# How a Three-Helix Face Reads an Arginine-Centered Site: A Mutation-by-Mutation Tutorial

An arginine gives this site its character. Its positive charge invites an acidic partner, while its long side chain offers a surface to pack against. Greasy residues sit close by in the same stretch of the target, so a binder must satisfy charge and hydrophobicity side by side.

The target is an MD-2-related lipid-recognition domain-containing protein from Ixodidae, the hard ticks. Proteins with this type of domain are known for binding lipids. The binder is a small helical protein of 81 residues.

Target sequence: MIAAALLRTCVGVASASTQTASIRECFAGSASNILVIDDVTASNVKVGSTMTLNYSVELEKEVSGSPQLVFTMTSGSTELPCLGEVGSCTYDICGGTGNIEQQIASPWNNTCPIPPGDYSNSLVVKIPRLAGIFITTDSINVKIEGKNNGQSLGCVQFDIKVEK

Starting binder sequence: GSSSSSEMLREMMEMLEENPEEVMLEMAEFFYQRTEDPRLKKKFQEFRKNASDKDAREFFKKYMEEFAKEYFKNKAQQQQQ

In silico complex, binder last:
Amino acid sequence: MIAAALLRTCVGVASASTQTASIRECFAGSASNILVIDDVTASNVKVGSTMTLNYSVELEKEVSGSPQLVFTMTSGSTELPCLGEVGSCTYDICGGTGNIEQQIASPWNNTCPIPPGDYSNSLVVKIPRLAGIFITTDSINVKIEGKNNGQSLGCVQFDIKVEK
Amino acid sequence: GSSSSSEMLREMMEMLEENPEEVMLEMAEFFYQRTEDPRLKKKFQEFRKNASDKDAREFFKKYMEEFAKEYFKNKAQQQQQ
């Protein structure tokens, strides 16, 4: 009797306001793991609202040059284009001047070289209303690939539920 | 989601009616980034500056239609690769 009431309460709290992503490799047998993204949670993922994305980055080696994070976001078969700074965008993670780029790069002061180590980060992102045109299901697949001078540093992907 | 230029335009018009200034700014920035035509780039910059002007919003709707057609034209060409 008491267990039934507790289960109902737990289920009722499972809102789209906070979710933990199940991280997987972009391709089976991916070889590069210099930059690994993990521990992804997302809060308030609603079109037109401000969301929070929390994650960790593990760097196995020092990264220098012109490193980038390349995001590819798809809903069903539709790619979400880069809408300002949100969507399938490419971010310079050393020396970038955009708001999202600077948030991504804040743990290493937006400066290369980036020492090896473990970094925690939190992004605050306004989801443009226009994104709703490209969201064809209730979820978005997010692929994040680290690149430096054309070389892959690593690639992860995960799914996030999106409320319109 | 949109699967045709007509559907995209309809969705954009609904968004513009619900939140005119915010949506026009978002669209003008997106169109600015996507177009290669210098005349249109200049127009989209002007629309960003005039988002609160009702007459500017009405002119903007014509460019929304042109953009939606071009977007799907380009998408179809990429898929033929």

The arginine is target Arg129. Around it lie target Lys126, Leu130, Ile133 and Phe134, with loop residues such as Pro81 and Leu83 at the edge. Binder helix 1 brings Met8, Met12 and Met15 to the greasy patch. Binder helix 2 contributes Glu22, which forms salt bridges with Lys126 and Arg129, and Glu26, whose side chain hydrogen-bonds to the backbone of Arg129 and Leu130. Val23, Met27 and Phe30 add packing from the same helix, and Tyr71 on helix 4 reaches Phe134.

Every structure and every change in binding described here is a computer model's prediction; none has been observed in an experiment.

Each variant below is compared with the baseline, the best design so far. Before reading on from each heading, try to guess the result.

## 1. Glu22→Asp, Gln33→Ile, Tyr71→Arg

This variant combines three mutations, and it is predicted to leave binding about unchanged, so the baseline stays as it is. At the baseline interface, Glu22 bridges target Lys126 and Arg129 and also packs against Arg129. Asp22 keeps both salt bridges but loses the packing. Ile33 only grazes target Cys82 and Gly84, just as Gln33 does, while Arg71 gives up Tyr71's contact with Phe134. The likely reason for the small effect at position 22 is that aspartate carries the same negative charge.

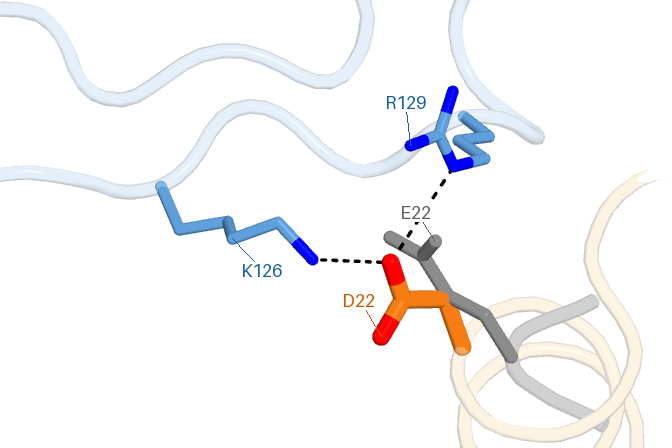
Close-up of Glu22→Asp near target Lys126 and Arg129, with the old side chain in gray, the new one in orange and the target's residues in blue. Dashes in these pictures mark polar contacts in a single prediction; the text counts only contacts that most of the models share.

## 2. Val23→Leu, Met27→Pro, Tyr71→His

With these three mutations together, the variant ranks far worse than the baseline, which is retained. Val23 packs against target Arg129, Met27 against Leu130 and Tyr71 against Phe134. The model finds no reliable placement for the variant, so its new contacts cannot be read. Proline tends to disrupt helices, and Met27 sits within helix 2, which makes Met27→Pro a plausible source of trouble. The other two mutations are not cleared, however.

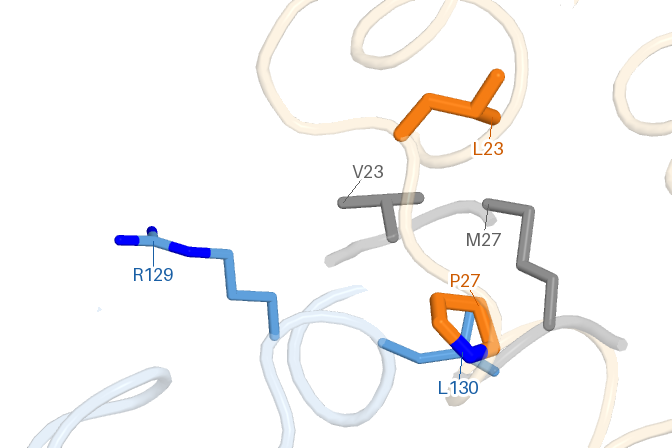
Close-up of Met27→Pro and Val23→Leu near target Arg129 and Leu130, with the variant laid onto the earlier design's pose.

## 3. Met15→Ile, Glu26→Val

This pair is expected to reduce affinity by a large margin, and the baseline does not change. Met15 spreads over target Arg129, Leu130, Gly132 and Ile133. Glu26 packs on Pro128, Arg129 and Leu130 while its side chain hydrogen-bonds to the backbone of the latter two. Once again the variant has no dependable modelled pose. Valine's side chain cannot form hydrogen bonds, so losing that role at position 26 may contribute, though Met15→Ile could matter as well.

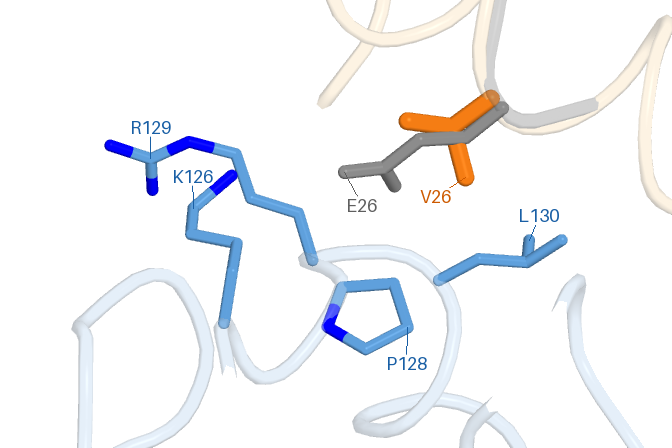
Close-up of Glu26→Val near target Lys126, Pro128, Arg129 and Leu130, with the variant laid onto the earlier design's pose.

## 4. Met12→Val, Glu22→Gln

Binding is predicted to diminish greatly when these two mutations are combined, so the baseline carries on. Met12 packs on target Ile133 from helix 1, and Glu22 holds its salt bridges to Lys126 and Arg129. What replaces those contacts is unclear, because the model is unsure where the variant sits. Glutamine is similar in size to glutamate but has no charge, so it cannot keep the salt bridges. That probably hurts, but valine's shorter side chain at position 12 is another candidate.

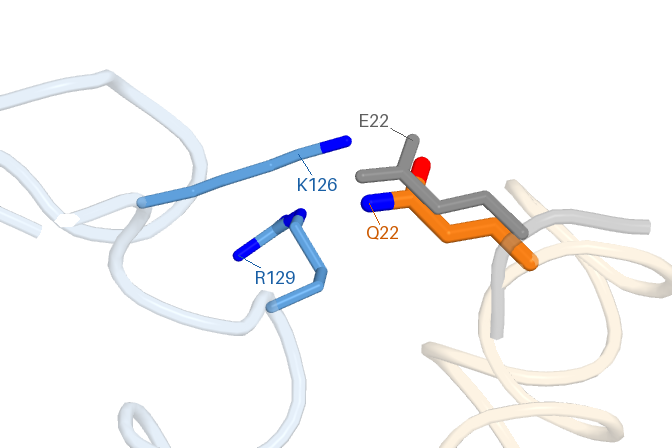
Close-up of Glu22→Gln near target Lys126 and Arg129.

## 5. Glu11→Met, Tyr71→Met

The two methionines leave this variant ranking about level with the baseline, which is kept. Glu11, on helix 1, only brushes target Ile133, whereas Met11 packs against it. On helix 4, Met71 loses the contact that Tyr71 makes with Phe134. A hydrophobic gain at one position may offset a loss at the other, but the pair does not show how much either is worth.

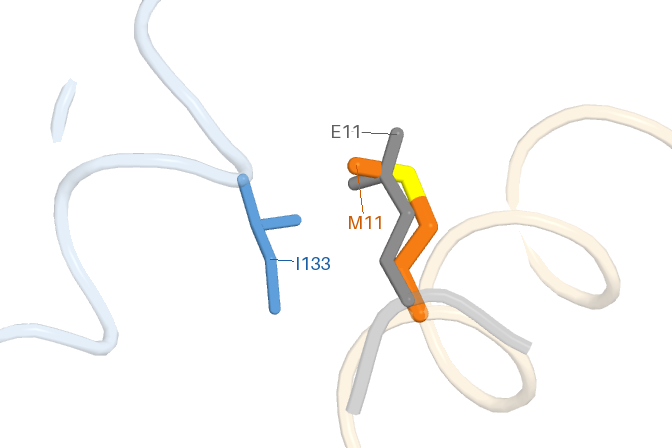
Close-up of Glu11→Met near target Ile133.

## 6. Met12→Gln, Arg34→Thr

Here the combined mutations are expected to reduce affinity sharply, and the baseline stands. Gln12 still packs on target Ile133, as Met12 does. Arg34, on helix 2, lightly touches Pro81 and Cys82, and Thr34 loses that touch. A polar glutamine is probably a less comfortable neighbor for isoleucine than methionine is. Even so, the modest contact changes do not account for so large a drop.

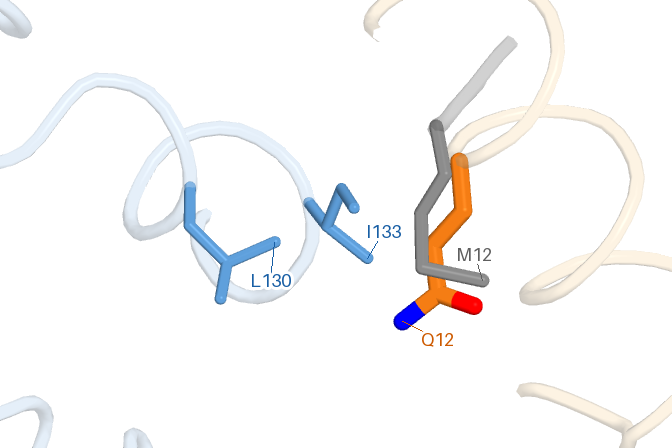
Close-up of Met12→Gln near target Leu130 and Ile133.

## 7. Gly1→His, Glu11→Tyr, Gln33→His

The variant carrying these three mutations ranks far worse, leaving the baseline in place. Tyr11 gains packing on target Ile133, which looks favorable on its own. Elsewhere, His1 loses a faint contact with Thr136, His33 loses its light touch on Cys82 and Gly84, and Met15 no longer packs on Gly132. These losses are small, and the Met15 one also appears in the first variant, which holds its rank. The contacts therefore leave the size of the decline unexplained.

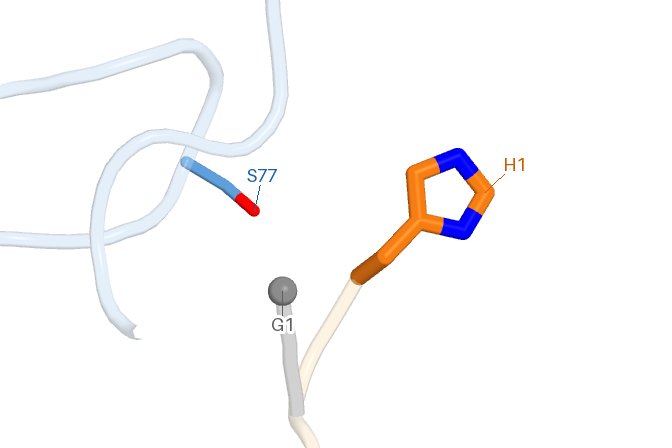
Close-up of Gly1→His near target Ser77, with the old binder laid onto the new pose.

## 8. Ser2→Ala, Glu26→Met, Phe30→Glu

Together these mutations are predicted to diminish binding severely, so the baseline remains. Phe30 packs on target Pro81, Leu83, Leu130 and Phe134, and Glu26 supplies its side-chain hydrogen bonds to the backbone of Arg129 and Leu130. Ser2 merely skims Ile133. The model cannot place the variant with confidence. Glu30 would bring a negative charge into a largely hydrophobic pocket, a likely problem, but Glu26→Met also removes a charged, hydrogen-bonding side chain.

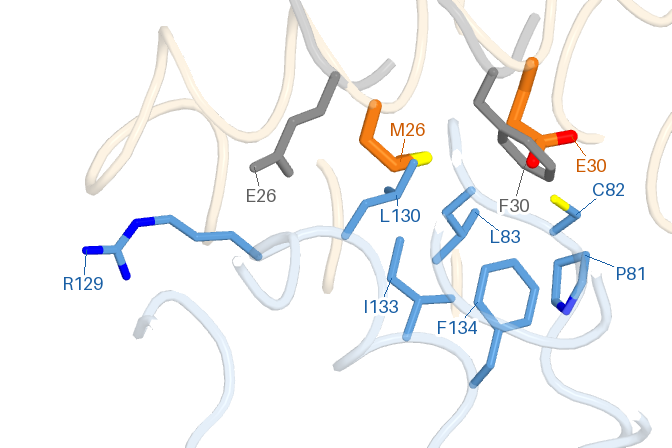
Close-up of Glu26→Met and Phe30→Glu near target Pro81, Cys82, Leu83, Arg129, Leu130, Ile133 and Phe134, with the variant laid onto the earlier design's pose.

## 9. Gly1→Arg, Glu22→Asp, Tyr71→Gly

No clear change in affinity is expected from this trio, and the baseline is unchanged. Asp22 keeps its salt bridge with target Arg129 but, this time, not the one with Lys126. Arg1 loses the slight contact with Thr136, and Gly71 has no side chain with which to reach Phe134. The retained negative charge facing Arg129 may be what keeps Asp22 acceptable, in line with the first variant.

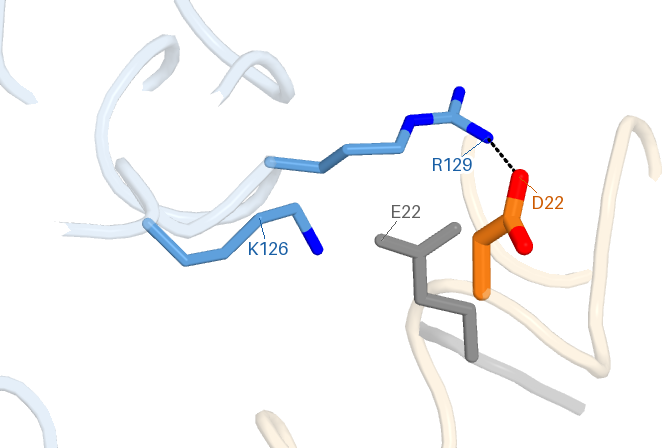
Close-up of Glu22→Asp near target Lys126 and Arg129.

## 10. Met8→Trp, Glu22→Trp, Tyr71→Met

This variant ranks far worse than the baseline, which is not replaced. Met8 packs on target Ile133 and Phe134, and Glu22 makes the salt bridges to Lys126 and Arg129. No trustworthy pose emerges for the two tryptophans. Tyr71→Met also appears in the fifth variant without a clear penalty, so suspicion falls more on the other two. Tryptophan is bulky and uncharged, so it cannot replace Glu22's salt bridges.

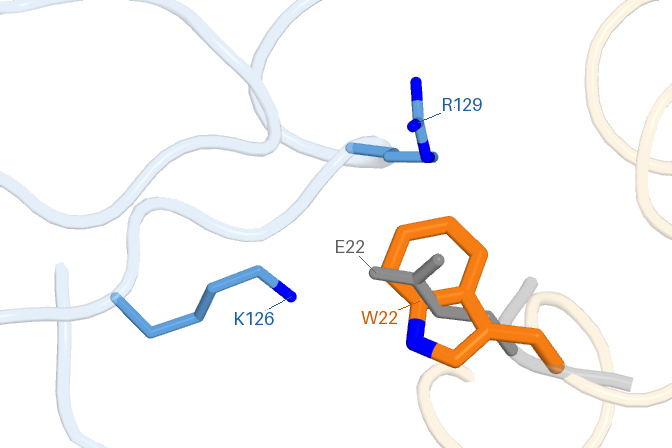
Close-up of Glu22→Trp near target Lys126 and Arg129, with the variant laid onto the earlier design's pose.

## 11. Met15→Trp, Glu22→Lys

A large loss of affinity is expected from this pair, and the baseline holds. Met15 covers target Arg129, Leu130, Gly132 and Ile133, while Glu22 pairs with Lys126 and Arg129. The variant's placement is too uncertain to describe new contacts. Lys22 would set a positive charge against two positive target residues, so repulsion is a reasonable inference. The much larger Trp15 may add to the damage.

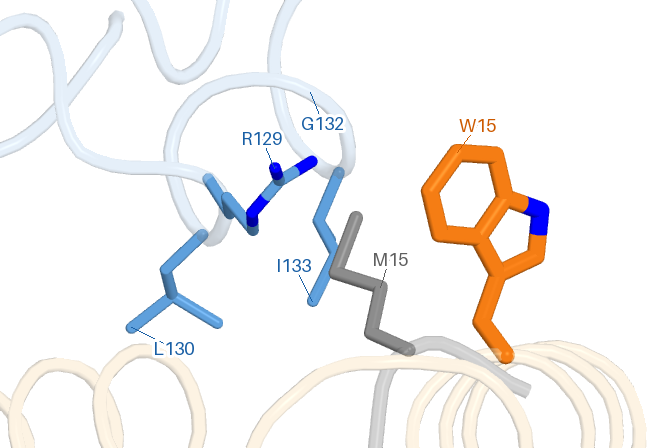
Close-up of Met15→Trp near target Arg129, Leu130, Gly132 and Ile133, with the variant laid onto the earlier design's pose.

## 12. Glu11→Leu, Glu26→Val

With both mutations present, binding is predicted to diminish strongly, and the baseline is kept. Glu11 barely meets target Ile133, but Glu26 is central, packing on Pro128, Arg129 and Leu130 and hydrogen-bonding to backbone there. The modelled pose is again unreliable. As in the third variant, valine cannot supply the side-chain hydrogen bonds of Glu26, which fits the result without proving that position 26 alone is responsible.

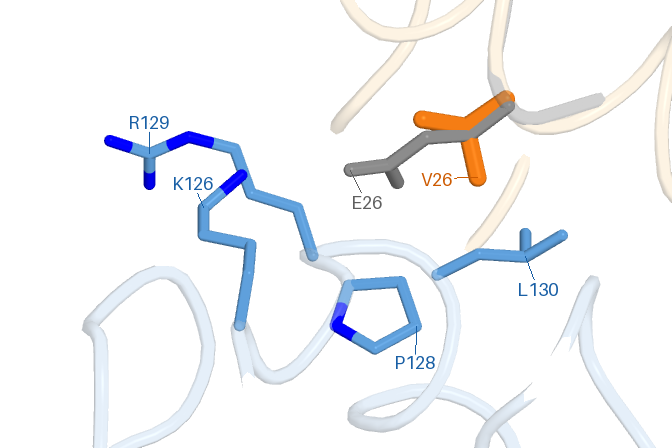
Close-up of Glu26→Val near target Lys126, Pro128, Arg129 and Leu130, with the variant laid onto the earlier design's pose.

## 13. Glu17→Arg, Leu40→His

This variant ranks better than the baseline and becomes the new one, so both mutations are carried forward. Neither position touches the target before or after: residue 17 lies on helix 1 and residue 40 on helix 3. The visible gain is indirect, with binder Arg34 now packing on target Pro81. That contact may help, but it does not reveal which mutation matters or fully explain the improvement.

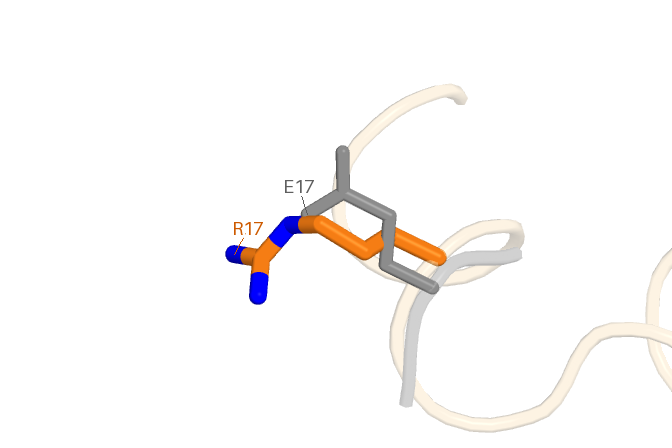
Close-up of Glu17→Arg, where no target residue is close enough to be drawn.

## 14. Gly1→Leu, Glu22→Trp, Met27→Phe

Against the updated baseline, these three mutations are expected to reduce affinity greatly, so none is kept. Glu22 still forms salt bridges with target Lys126 and Arg129, and Met27 packs on Leu130. Gly1 now has no steady contact to lose. The model offers no firm pose for the variant. Trp22 again lacks the negative charge that suits two basic neighbors, a probable handicap, while Phe27's larger ring may fit less well beside Leu130.

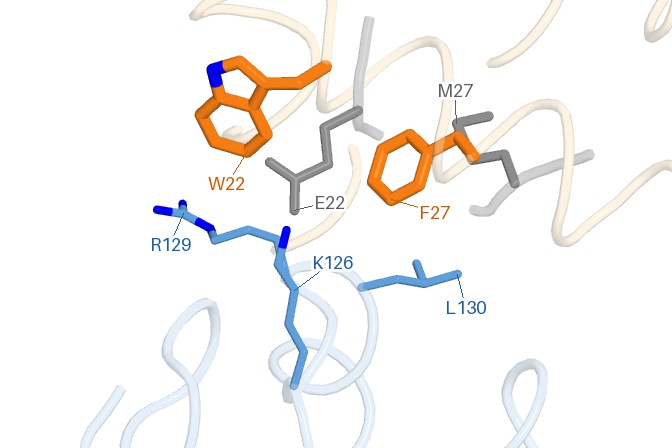
Close-up of Glu22→Trp and Met27→Phe near target Lys126, Arg129 and Leu130.

## 15. Ser4→Leu, Pro20→Asn, Gln45→Ala

The trio is predicted to boost binding, and all three mutations enter the baseline. Leu4, near the start of helix 1, now lightly touches target Ser77, Thr78 and Thr136, where Ser4 touches nothing. Asn20 and Ala45 stay away from the target. Nearby, binder Glu18 gains a salt bridge with Arg129, whereas Met12 loses packing on Leu130 and Met15 loses Gly132 and Ile133. The added charge pairing may outweigh the lost packing, but the source of the gain is not isolated.

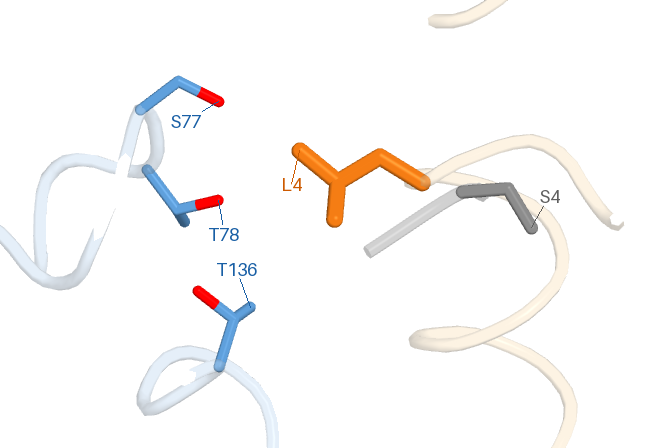
Close-up of Ser4→Leu near target Ser77, Thr78 and Thr136.

## 16. Met27→Ile, Glu29→Asp, Glu36→Asp

This variant ranks better again, and its three mutations join the baseline. Ile27 packs on target Leu130 just as Met27 does. Asp29 and Asp36, like the glutamates they replace, make no steady target contact. Isoleucine plausibly suits Leu130 because it remains hydrophobic, but the unchanged contact does not explain why the variant improves, and the two aspartates may share the credit.

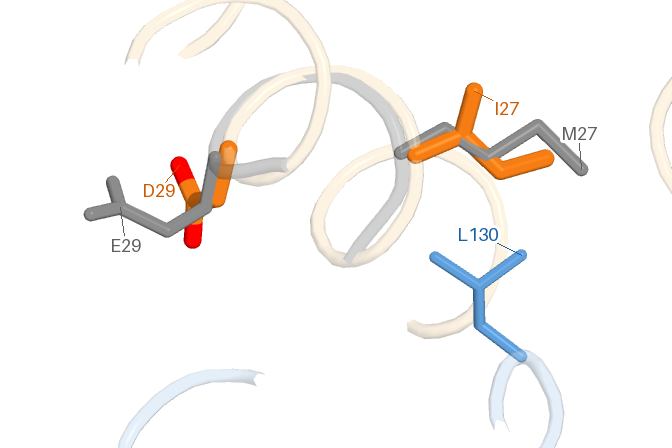
Close-up of Met27→Ile and Glu29→Asp near target Leu130.

## 17. Ser6→Gln, Met24→Leu, Glu58→Ala

These mutations are predicted to diminish binding by a large amount, so the baseline is left alone. None of the three positions meets the target in either version: residue 6 is on helix 1, residue 24 on helix 2 and residue 58 on helix 4. The contacts offer no explanation. The lesson is a cautious one: positions away from the interface cannot be assumed harmless.

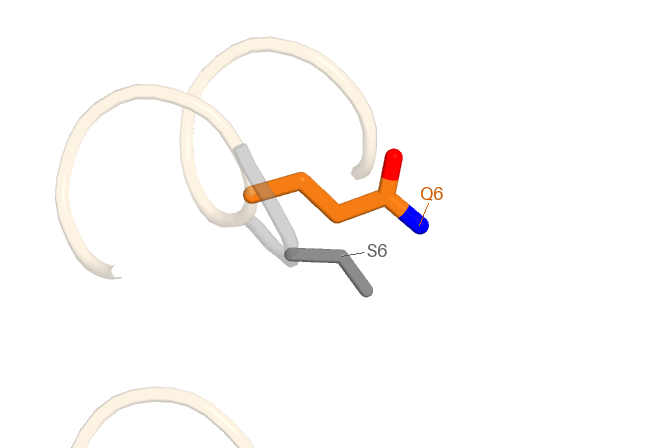
Close-up of Ser6→Gln, with the old binder laid onto the new pose and no target residue close enough to be drawn.

## 18. Met13→Gln, Met64→Gln, Glu65→Arg

The combined variant ranks far worse, and the baseline stands. All three positions lack target contacts before and after. Met12 gains packing on target Leu130 and Ile133, yet Glu11 loses a salt bridge with Lys164. That lost charge pairing may contribute, although it seems a thin explanation for so large a decline.

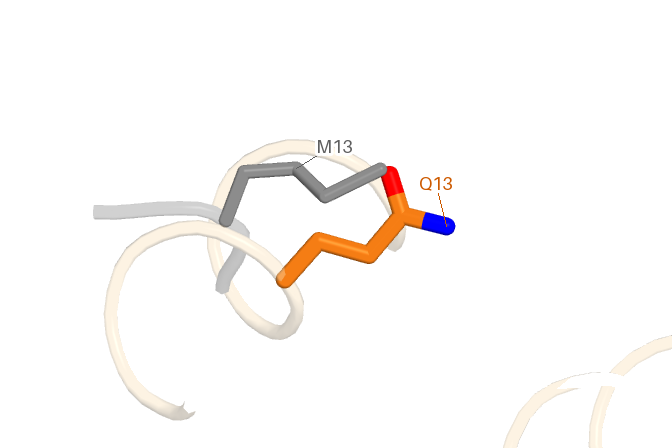
Close-up of Met13→Gln, where no target residue is close enough to be drawn.

## The final design

The best design is the sixteenth variant. It carries Ser4→Leu, Glu17→Arg, Pro20→Asn, Met27→Ile, Glu29→Asp, Glu36→Asp, Leu40→His and Gln45→Ala, and it ranks far better than the starting binder. Its modelled interface is confident.

Final binder sequence: GSSLSSEMLREMMEMLRENNEEVMLEIADFFYQRTDDPRHKKKFAEFRKNASDKDAREFFKKYMEEFAKEYFKNKAQQQQQ

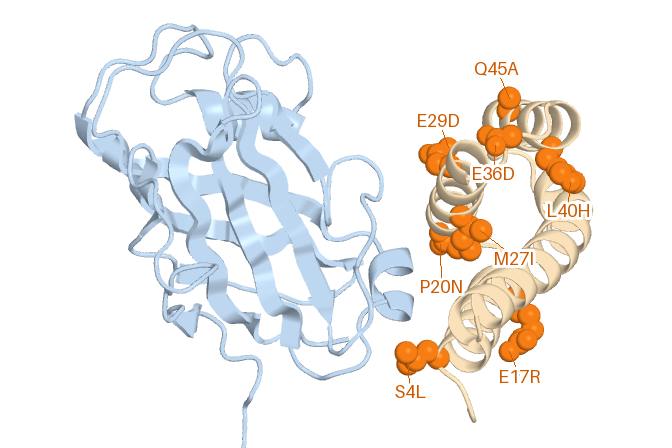
The whole final complex, with the target in pale blue, the binder in pale orange and the side chains that differ from the start shown as orange spheres.

## What this target wants from a binder

The predictions favor acidic side chains facing the basic part of the site. In the final model, binder Glu22 pairs with target Lys126, Glu18 with Arg129 and Glu11 with Lys164. At position 22, aspartate appears tolerable, while every variant with glutamine, lysine or tryptophan there ranks far worse, always alongside other mutations. Position 11 is less strict: methionine keeps the ranking level in the original background.

Glu26 appears to do a double job, packing against the target and hydrogen-bonding to the backbone of Arg129 and Leu130. The predictions favor keeping it, since variants with valine or methionine there fall far behind, though never as single mutations.

The greasy patch calls for hydrophobic side chains of suitable size. Met8 covers Thr78, Ile133 and Phe134; Met15 covers Arg129 and Leu130; Phe30 reaches Leu83, Leu130 and Phe134. Isoleucine at position 27 sits in a successful combination, whereas proline and phenylalanine there appear in poor ones. The predictions advise against a charge at position 30 and offer no support for tryptophan at positions 8 or 15, with the same caution about combined mutations.

Tyr71 looks more negotiable, because several variants that lose its contact with Phe134 hold their rank. Finally, residues that never touch the target deserve respect: some combinations there accompany gains, others large losses, and the contacts alone do not say why.